Target, 50S ribosomal protein L17: MRHQKKRGMKLGTDASHTKAMKKSLVAALLANDRIKTTLPRAKAIRGNVDRVITWAKKGDLHSRRLAIAAVGDKEIVREVFEKAEQGMWADRNGGYTRIMKLGPRKGDNAEIAIIELVNEPVKKAAAPTKVEPVAEKAEDAE

Starting minibinder, 66 residues: DEEYELSEEEFERLFQYLLRIVKKKRLSYREAIRLYVRYFEERDKMPSINNLMVYRAKMRAYFASQ

Predicted starting complex, target first:
Amino acid sequence: MRHQKKRGMKLGTDASHTKAMKKSLVAALLANDRIKTTLPRAKAIRGNVDRVITWAKKGDLHSRRLAIAAVGDKEIVREVFEKAEQGMWADRNGGYTRIMKLGPRKGDNAEIAIIELVNEPVKKAAAPTKVEPVAEKAEDAE
Amino acid sequence: DEEYELSEEEFERLFQYLLRIVKKKRLSYREAIRLYVRYFEERDKMPSINNLMVYRAKMRAYFASQ
């Protein structure tokens, strides 16, 4: 549940800095398809990236404006919308990123991760073969 | 933090180096951002977020002037 204070404290420059930092990470991910960062940062931007791709799948002007605001770079957004139009994520409803943990770094033990876009199409045969017939054939073979 | 923070002088040298590549290969804005991320990736480093923010701003200014 989000709390709201109409006359309350603004989150100040720290909140603005955090928002700007997330935009930069999102832009870098969308430009390179993968980035190495800390696990908390990867988790923090995952929702933002999923939202941008969801907007790209809609493809309308309102969604494009929202995506530009979230990414900060219209050229990167244009490419993401083009990829969505070409069907890159057509077989997915969410899950446009994956996070691969690399383990703690030395020193502060911060968990490092790679976050990357899922660029493979969902395989049409996610169960691509029929039920394992070997077991059924073993019954048939007496 | 494990981020590789460049000094102002180091950042400017890197920026000019990458800008020469951007101009020579006629890279798009997105490709210029990718080039920066790849530079650090190839060296097994994470670029600082502050350096990344500055790089994006300087590249936007360059492309706006074209």

The site combined a largely nonpolar helical face of the target (A20, M21, L25, A28, A31) with strands carrying R34, K36, T37 and I112, and an acidic edge at D73, E75 and E79. The binder covered it mainly with helices 2 and 3 and the loop between them.

All structures and outcomes here were computed, and none was confirmed by experiment. Each variant was built on, and compared with, the best design so far, called the template.

## Variant 1: R30S+D44Y

R30S+D44Y was computed to be favorable and became the template. In binder helix 2, R30 had formed a salt bridge with target E79 and a hydrogen bond to the A31 backbone. The smaller serine hydrogen-bonded to E79 and kept contact with target I76, while binder R34 now reached A31, perhaps using the vacated space. In the binder loop, Y44 gave up a salt bridge to target K36 without a lasting replacement. Neither mutation's contribution was isolated.

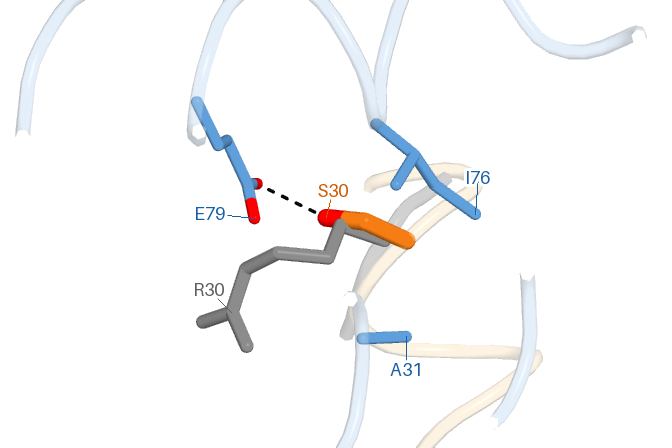
R30S, with the old side chain in gray, the new one in orange, and target A31, I76 and E79 in blue. These views use one predicted model apiece and draw its polar contacts as dashes; a bond that most other predictions lack is treated as absent in the text.

## Variant 2: F11M+P47Y+I49M

F11M+P47Y+I49M was much less likely to bind, by the model, which could not place it reliably. I49, in binder helix 3, had rested against target M21, L25 and R41. Binder loop residue P47 had only grazed target K36, and F11 in helix 1 lay outside the interface. Any of the three could have been responsible.

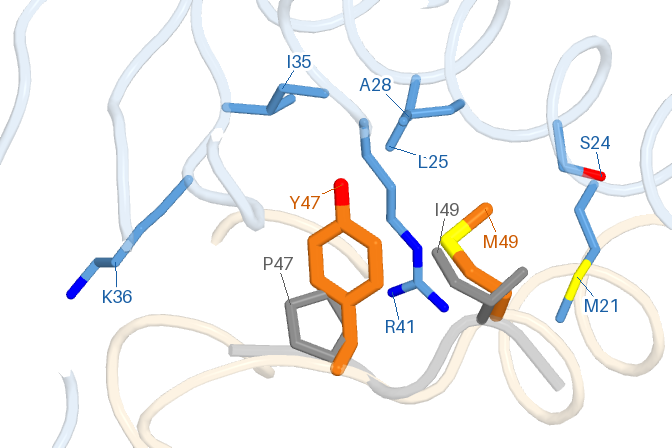
I49M and P47Y beside target M21, L25, I35, K36 and R41.

## Variant 3: M46Y

M46Y was predicted to destabilize the complex greatly. The binder's loop methionine had lain across target K36, T37, T38 and I112. Tyrosine kept K36 and I112 and reached R105 but left both threonines, suggesting that a rigid ring could not follow the strand surface as a flexible chain did.

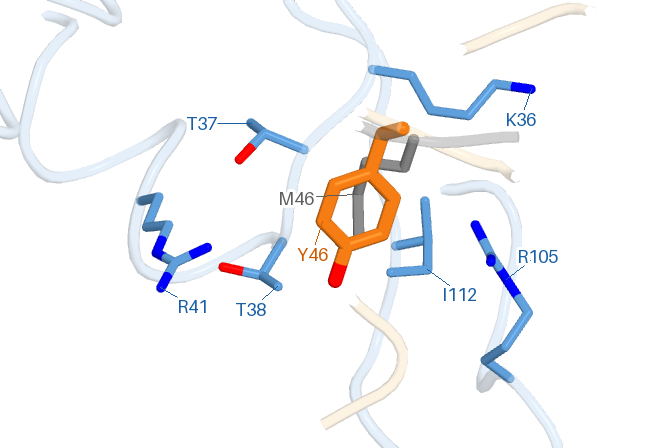
M46Y with target K36, T37, T38, R105 and I112.

## Variant 4: E2Q+M46Y+I49M

E2Q+M46Y+I49M was computed to be strongly unfavorable. Binder Y46 touched only target R105 and I112. Binder M49 kept the isoleucine's partners, and Q2, like the glutamate before it, just brushed target R105. Given its result alone, M46Y may have been enough to explain the drop.

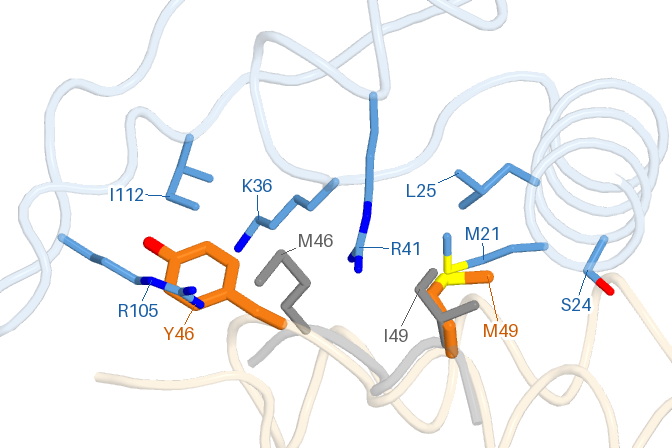
M46Y and I49M near target M21, L25, R41, R105 and I112.

## Variant 5: E3D+R34I+R60N

With E3D+R34I+R60N, modelled binding became far less likely, and no dependable arrangement emerged. Each original binder residue had made a salt bridge: E3 near the N-terminus with target R41, R34 in helix 2 with target E79, and R60 in helix 3 with target D73. Shortening the acid and removing both positive charges plausibly spoiled that charge pairing.

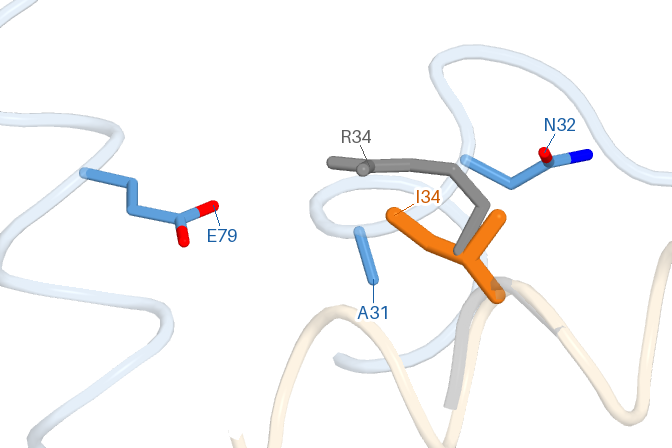
Binder R34I laid onto the earlier design's pose, with target A31, N32 and E79.

## Variant 6: V37F+M46E

V37F+M46E was predicted to be severely destabilizing, leaving the binder's position uncertain. V37 in binder helix 2 had fitted against target A28, N32 and I35, where phenylalanine may have been too large. Glutamate at binder position 46 also put a charge where methionine had made nonpolar contact with the target strands.

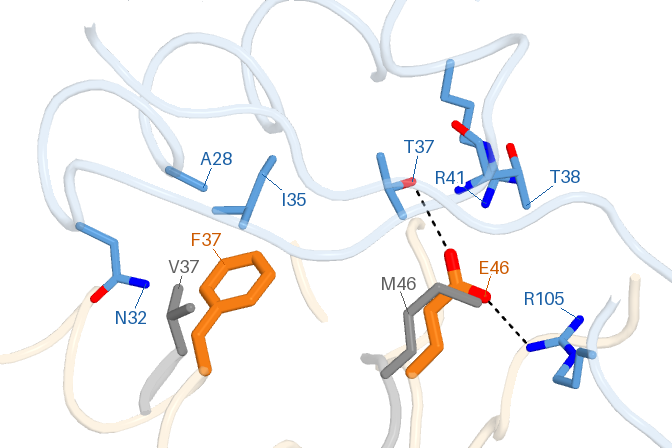
M46E and V37F with target A28, N32, I35, T37 and T38.

## Variant 7: E41L+I49F

The computed effect of E41L+I49F was highly unfavorable, with no trustworthy bound structure. Leucine could not preserve the salt bridge from E41, in binder helix 2, to target R34. A ring at binder position 49 might also have crowded target M21 and L25.

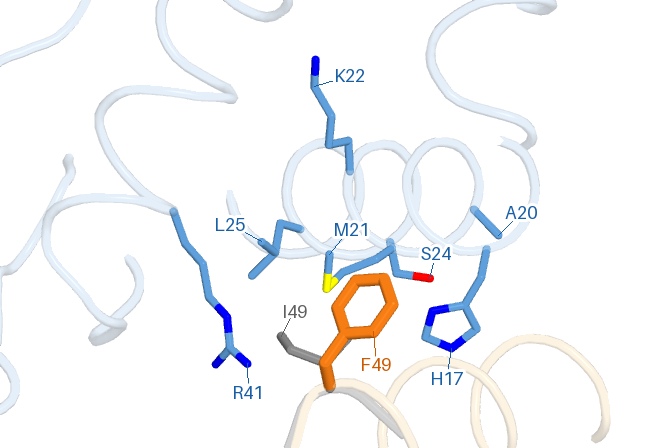
I49F superimposed on the earlier design's pose, near target M21, S24, L25 and R41.

## Variant 8: R38H+M53F

The model rated R38H+M53F far less likely to bind and did not settle on a placement. R38 in binder helix 2 had hydrogen-bonded to target N32, and M53 in helix 3 had covered target H17, A20 and M21. Both mutations replaced a flexible chain with a ring, possibly costing reach or fit.

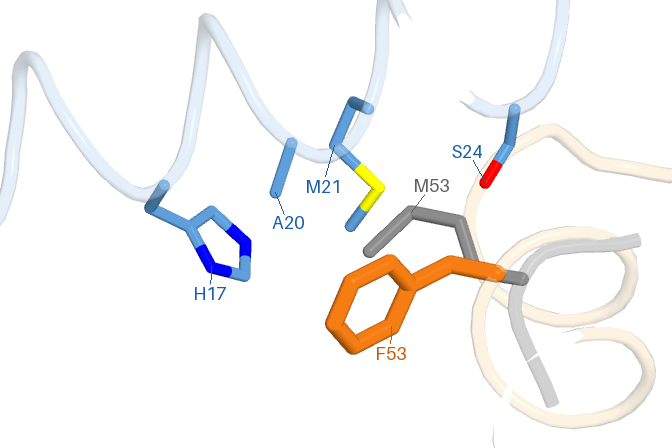
M53F beside target H17, A20, M21 and S24.

## Variant 9: R38N

R38N alone was predicted to destabilize the complex sharply, and the binder could not be docked with confidence. Asparagine can form hydrogen bonds, but it is neutral and much shorter than arginine. Binder position 38 therefore seemed to need arginine's reach toward target N32, its charge, or both, which could also explain variant 8.

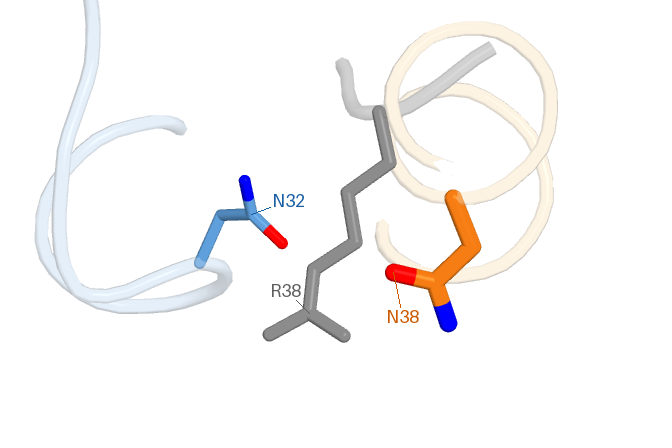
R38N with target N32.

## Variant 10: E41F+M53I+R56F

E41F+M53I+R56F was computed to be very unfavorable and gave no reliable binding geometry. R56 in binder helix 3 had hydrogen-bonded to target S24 and the V71 backbone, and paired with D73. Phenylalanine could supply neither these bonds nor binder E41's bridge to target R34. Those losses were a plausible cause, though the mutations were not separated.

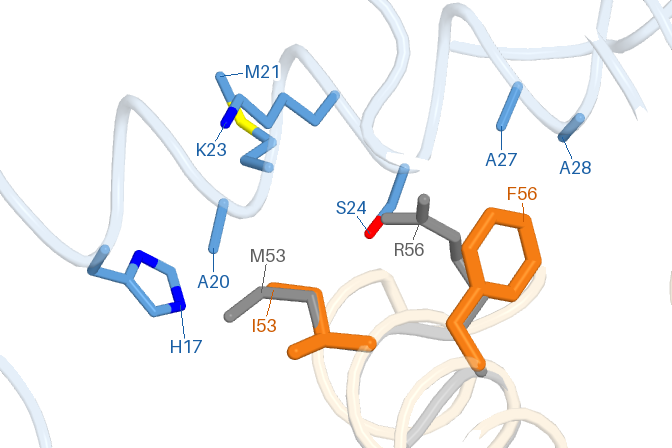
R56F and M53I near target A20, M21, S24 and A27.

## Variant 11: M46L

M46L made binding much less likely, by the model. Leucine retained target K36, T37 and I112 but lost T38, and binder R34 slipped away from target A31. These changes looked small for so large an effect, although methionine's longer, unbranched shape may have mattered.

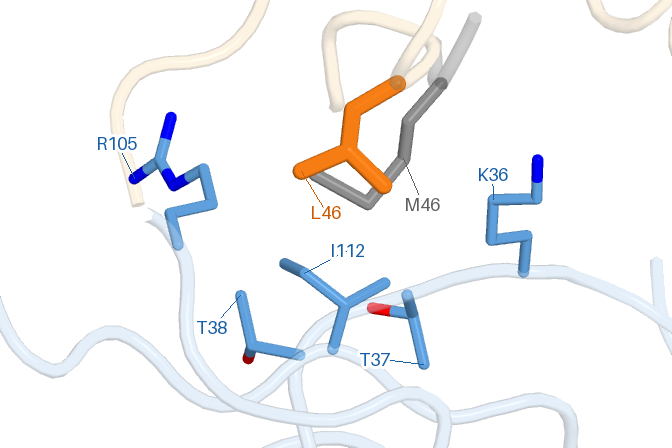
M46L against target K36, T37, T38 and I112.

## Variant 12: M46L+R60Q

A large destabilization was predicted for M46L+R60Q. This time leucine lost target I112 as well as T38. Binder Q60 exchanged the salt bridge with target D73 for a hydrogen bond to the G72 backbone. Since M46L had fared badly alone, any cost of R60Q remained unclear.

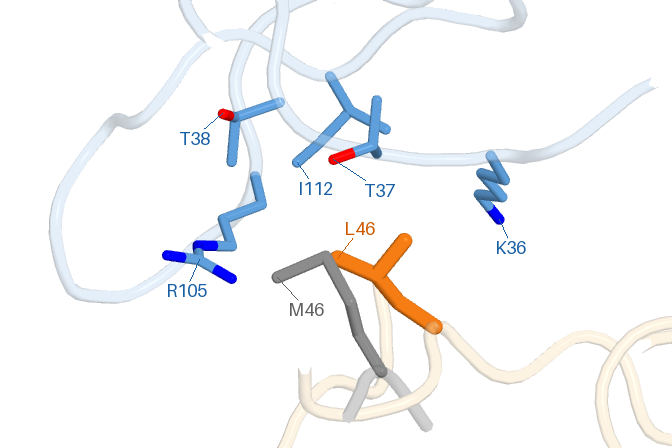
M46L with target K36, T37, T38, R105 and I112.

## Variant 13: I49V

I49V was predicted to stabilize the complex and was carried forward. Valine, one carbon smaller, kept the contacts with target M21, L25 and R41, while binder I33 gained one with target I76. The trim may have let the helices settle more comfortably. That would fit the poor results with methionine and phenylalanine here, although both had come with other mutations.

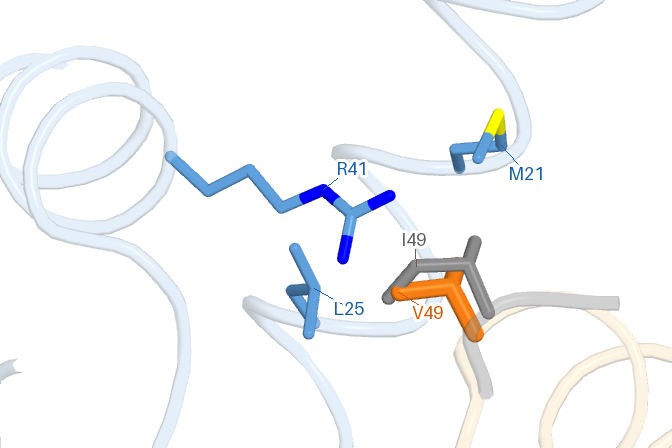
I49V among target M21, L25 and R41.

## Variant 14: V37L

V37L was computed to be markedly unfavorable. Leucine still met target A28 and N32, but binder S30 and I33 lost contact with target I76, and binder E41 lost a hydrogen bond to N32. The extra bulk probably shifted helix 2, consistent with the earlier variant containing V37F.

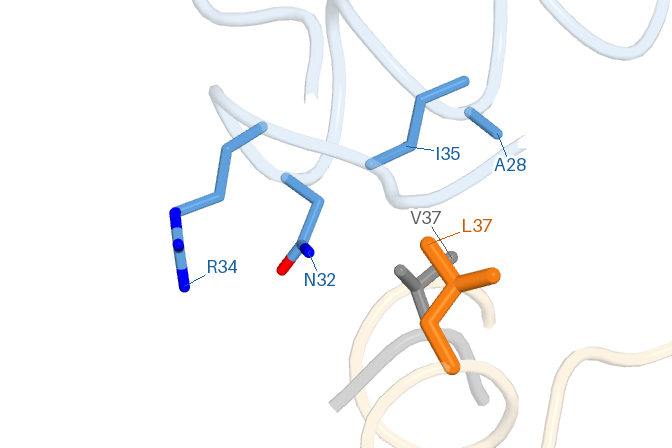
V37L beside target A28, N32, R34 and I35.

## Variant 15: S28E+P47F+M53I

By the model, S28E+P47F+M53I was more likely to bind, and all three mutations entered the template. Binder loop position 28, previously without a steady partner, formed a salt bridge with target R78 despite lying near the like-charged E79. Binder F47 kept proline's contact with target I35 and extended to L25, a good nonpolar match. Binder I53 retained target A20 and M21, and binder N50 gained a hydrogen bond to target H17. The credit could not be divided.

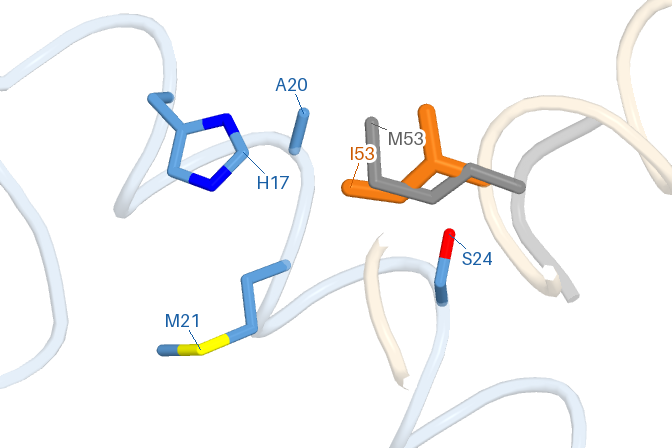
M53I with target H17, A20, M21 and S24.

## Variant 16: E28S+Y44D+R60K

E28S+Y44D+R60K was computed to be roughly neutral, so the template stayed. Binder S28 traded the bridge to target R78 for a hydrogen bond to E75, while binder D44 restored the bridge to target K36. Binder K60 still paired with target D73 and also bonded to the G72 backbone. These exchanges may have cancelled out, or each may have mattered little.

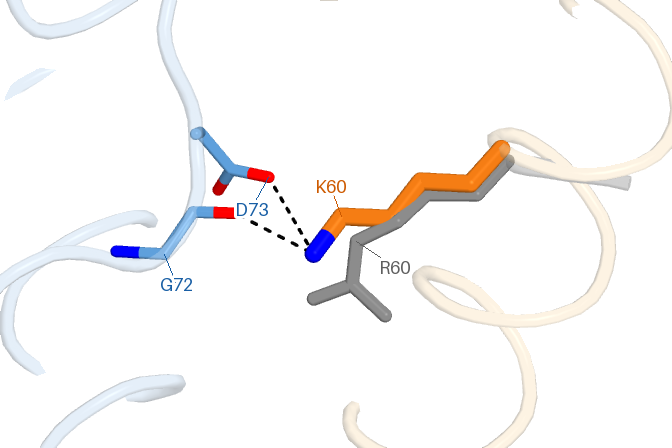
R60K beside target G72 and D73.

## Variant 17: E2P+E5R+N50D

E2P+E5R+N50D left predicted stability essentially unchanged and was not kept. Binder loop positions 2 and 5 had little or no target contact before or after, and D50 in helix 3 preserved the hydrogen bond to target H17. Binder E3 lost its bridge to target R41 and approached the acidic D108, suggesting that this bridge was dispensable.

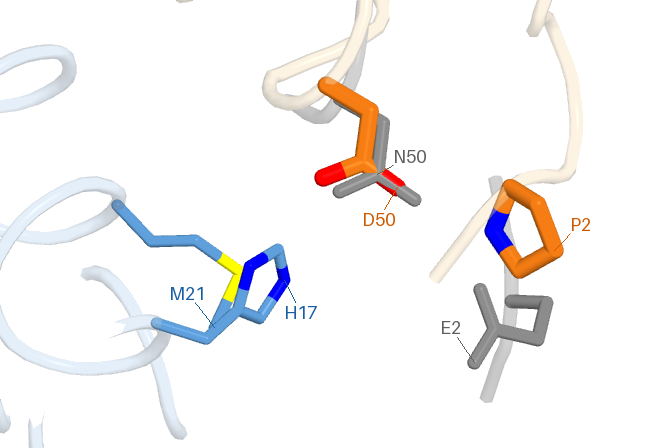
N50D and E2P, with target H17 and M21.

## The resulting design

Variant 15 was the best overall, carrying S28E+R30S+D44Y+P47F+I49V+M53I. It was computed to be far more favorable than the start, with a confidently predicted interface.

Final sequence: DEEYELSEEEFERLFQYLLRIVKKKRLEYSEAIRLYVRYFEERYKMFSVNNLIVYRAKMRAYFASQ

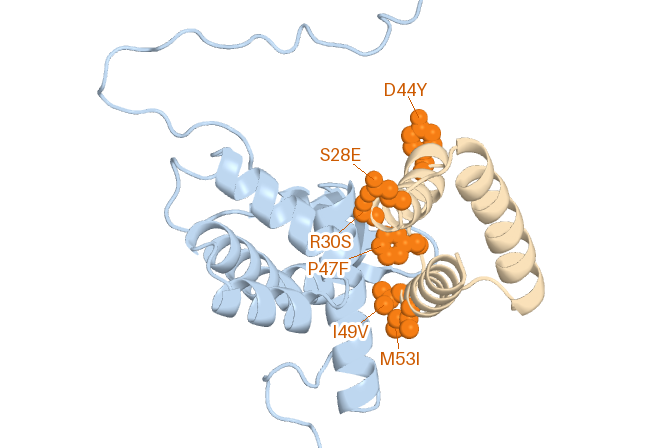
The final complex, with the target in pale blue, the binder in pale orange, and side chains that differ from the start as orange spheres.

The predictions favored a closely fitted nonpolar center. On the binder, that meant flexible M46 across the target strands, small V37 against target A28 and N32, and V49 against target M21 and L25. Aromatic F47 and branched I53 suited the same region, though they were favorable only as a group with E28.

Around that center, the favored designs kept long, charged binder side chains: R38 toward target N32, E41 toward target R34, and R56 plus a positive residue at 60 toward target D73. Of these, only R38 was changed on its own. Binder positions 2, 5, 28, 44 and 50 appeared more tolerant. The predictions argued against enlarging binder position 37, replacing M46 even with leucine, or shortening R38, and, less certainly, against bulk at 49 or hydrophobic residues at 41 and 56.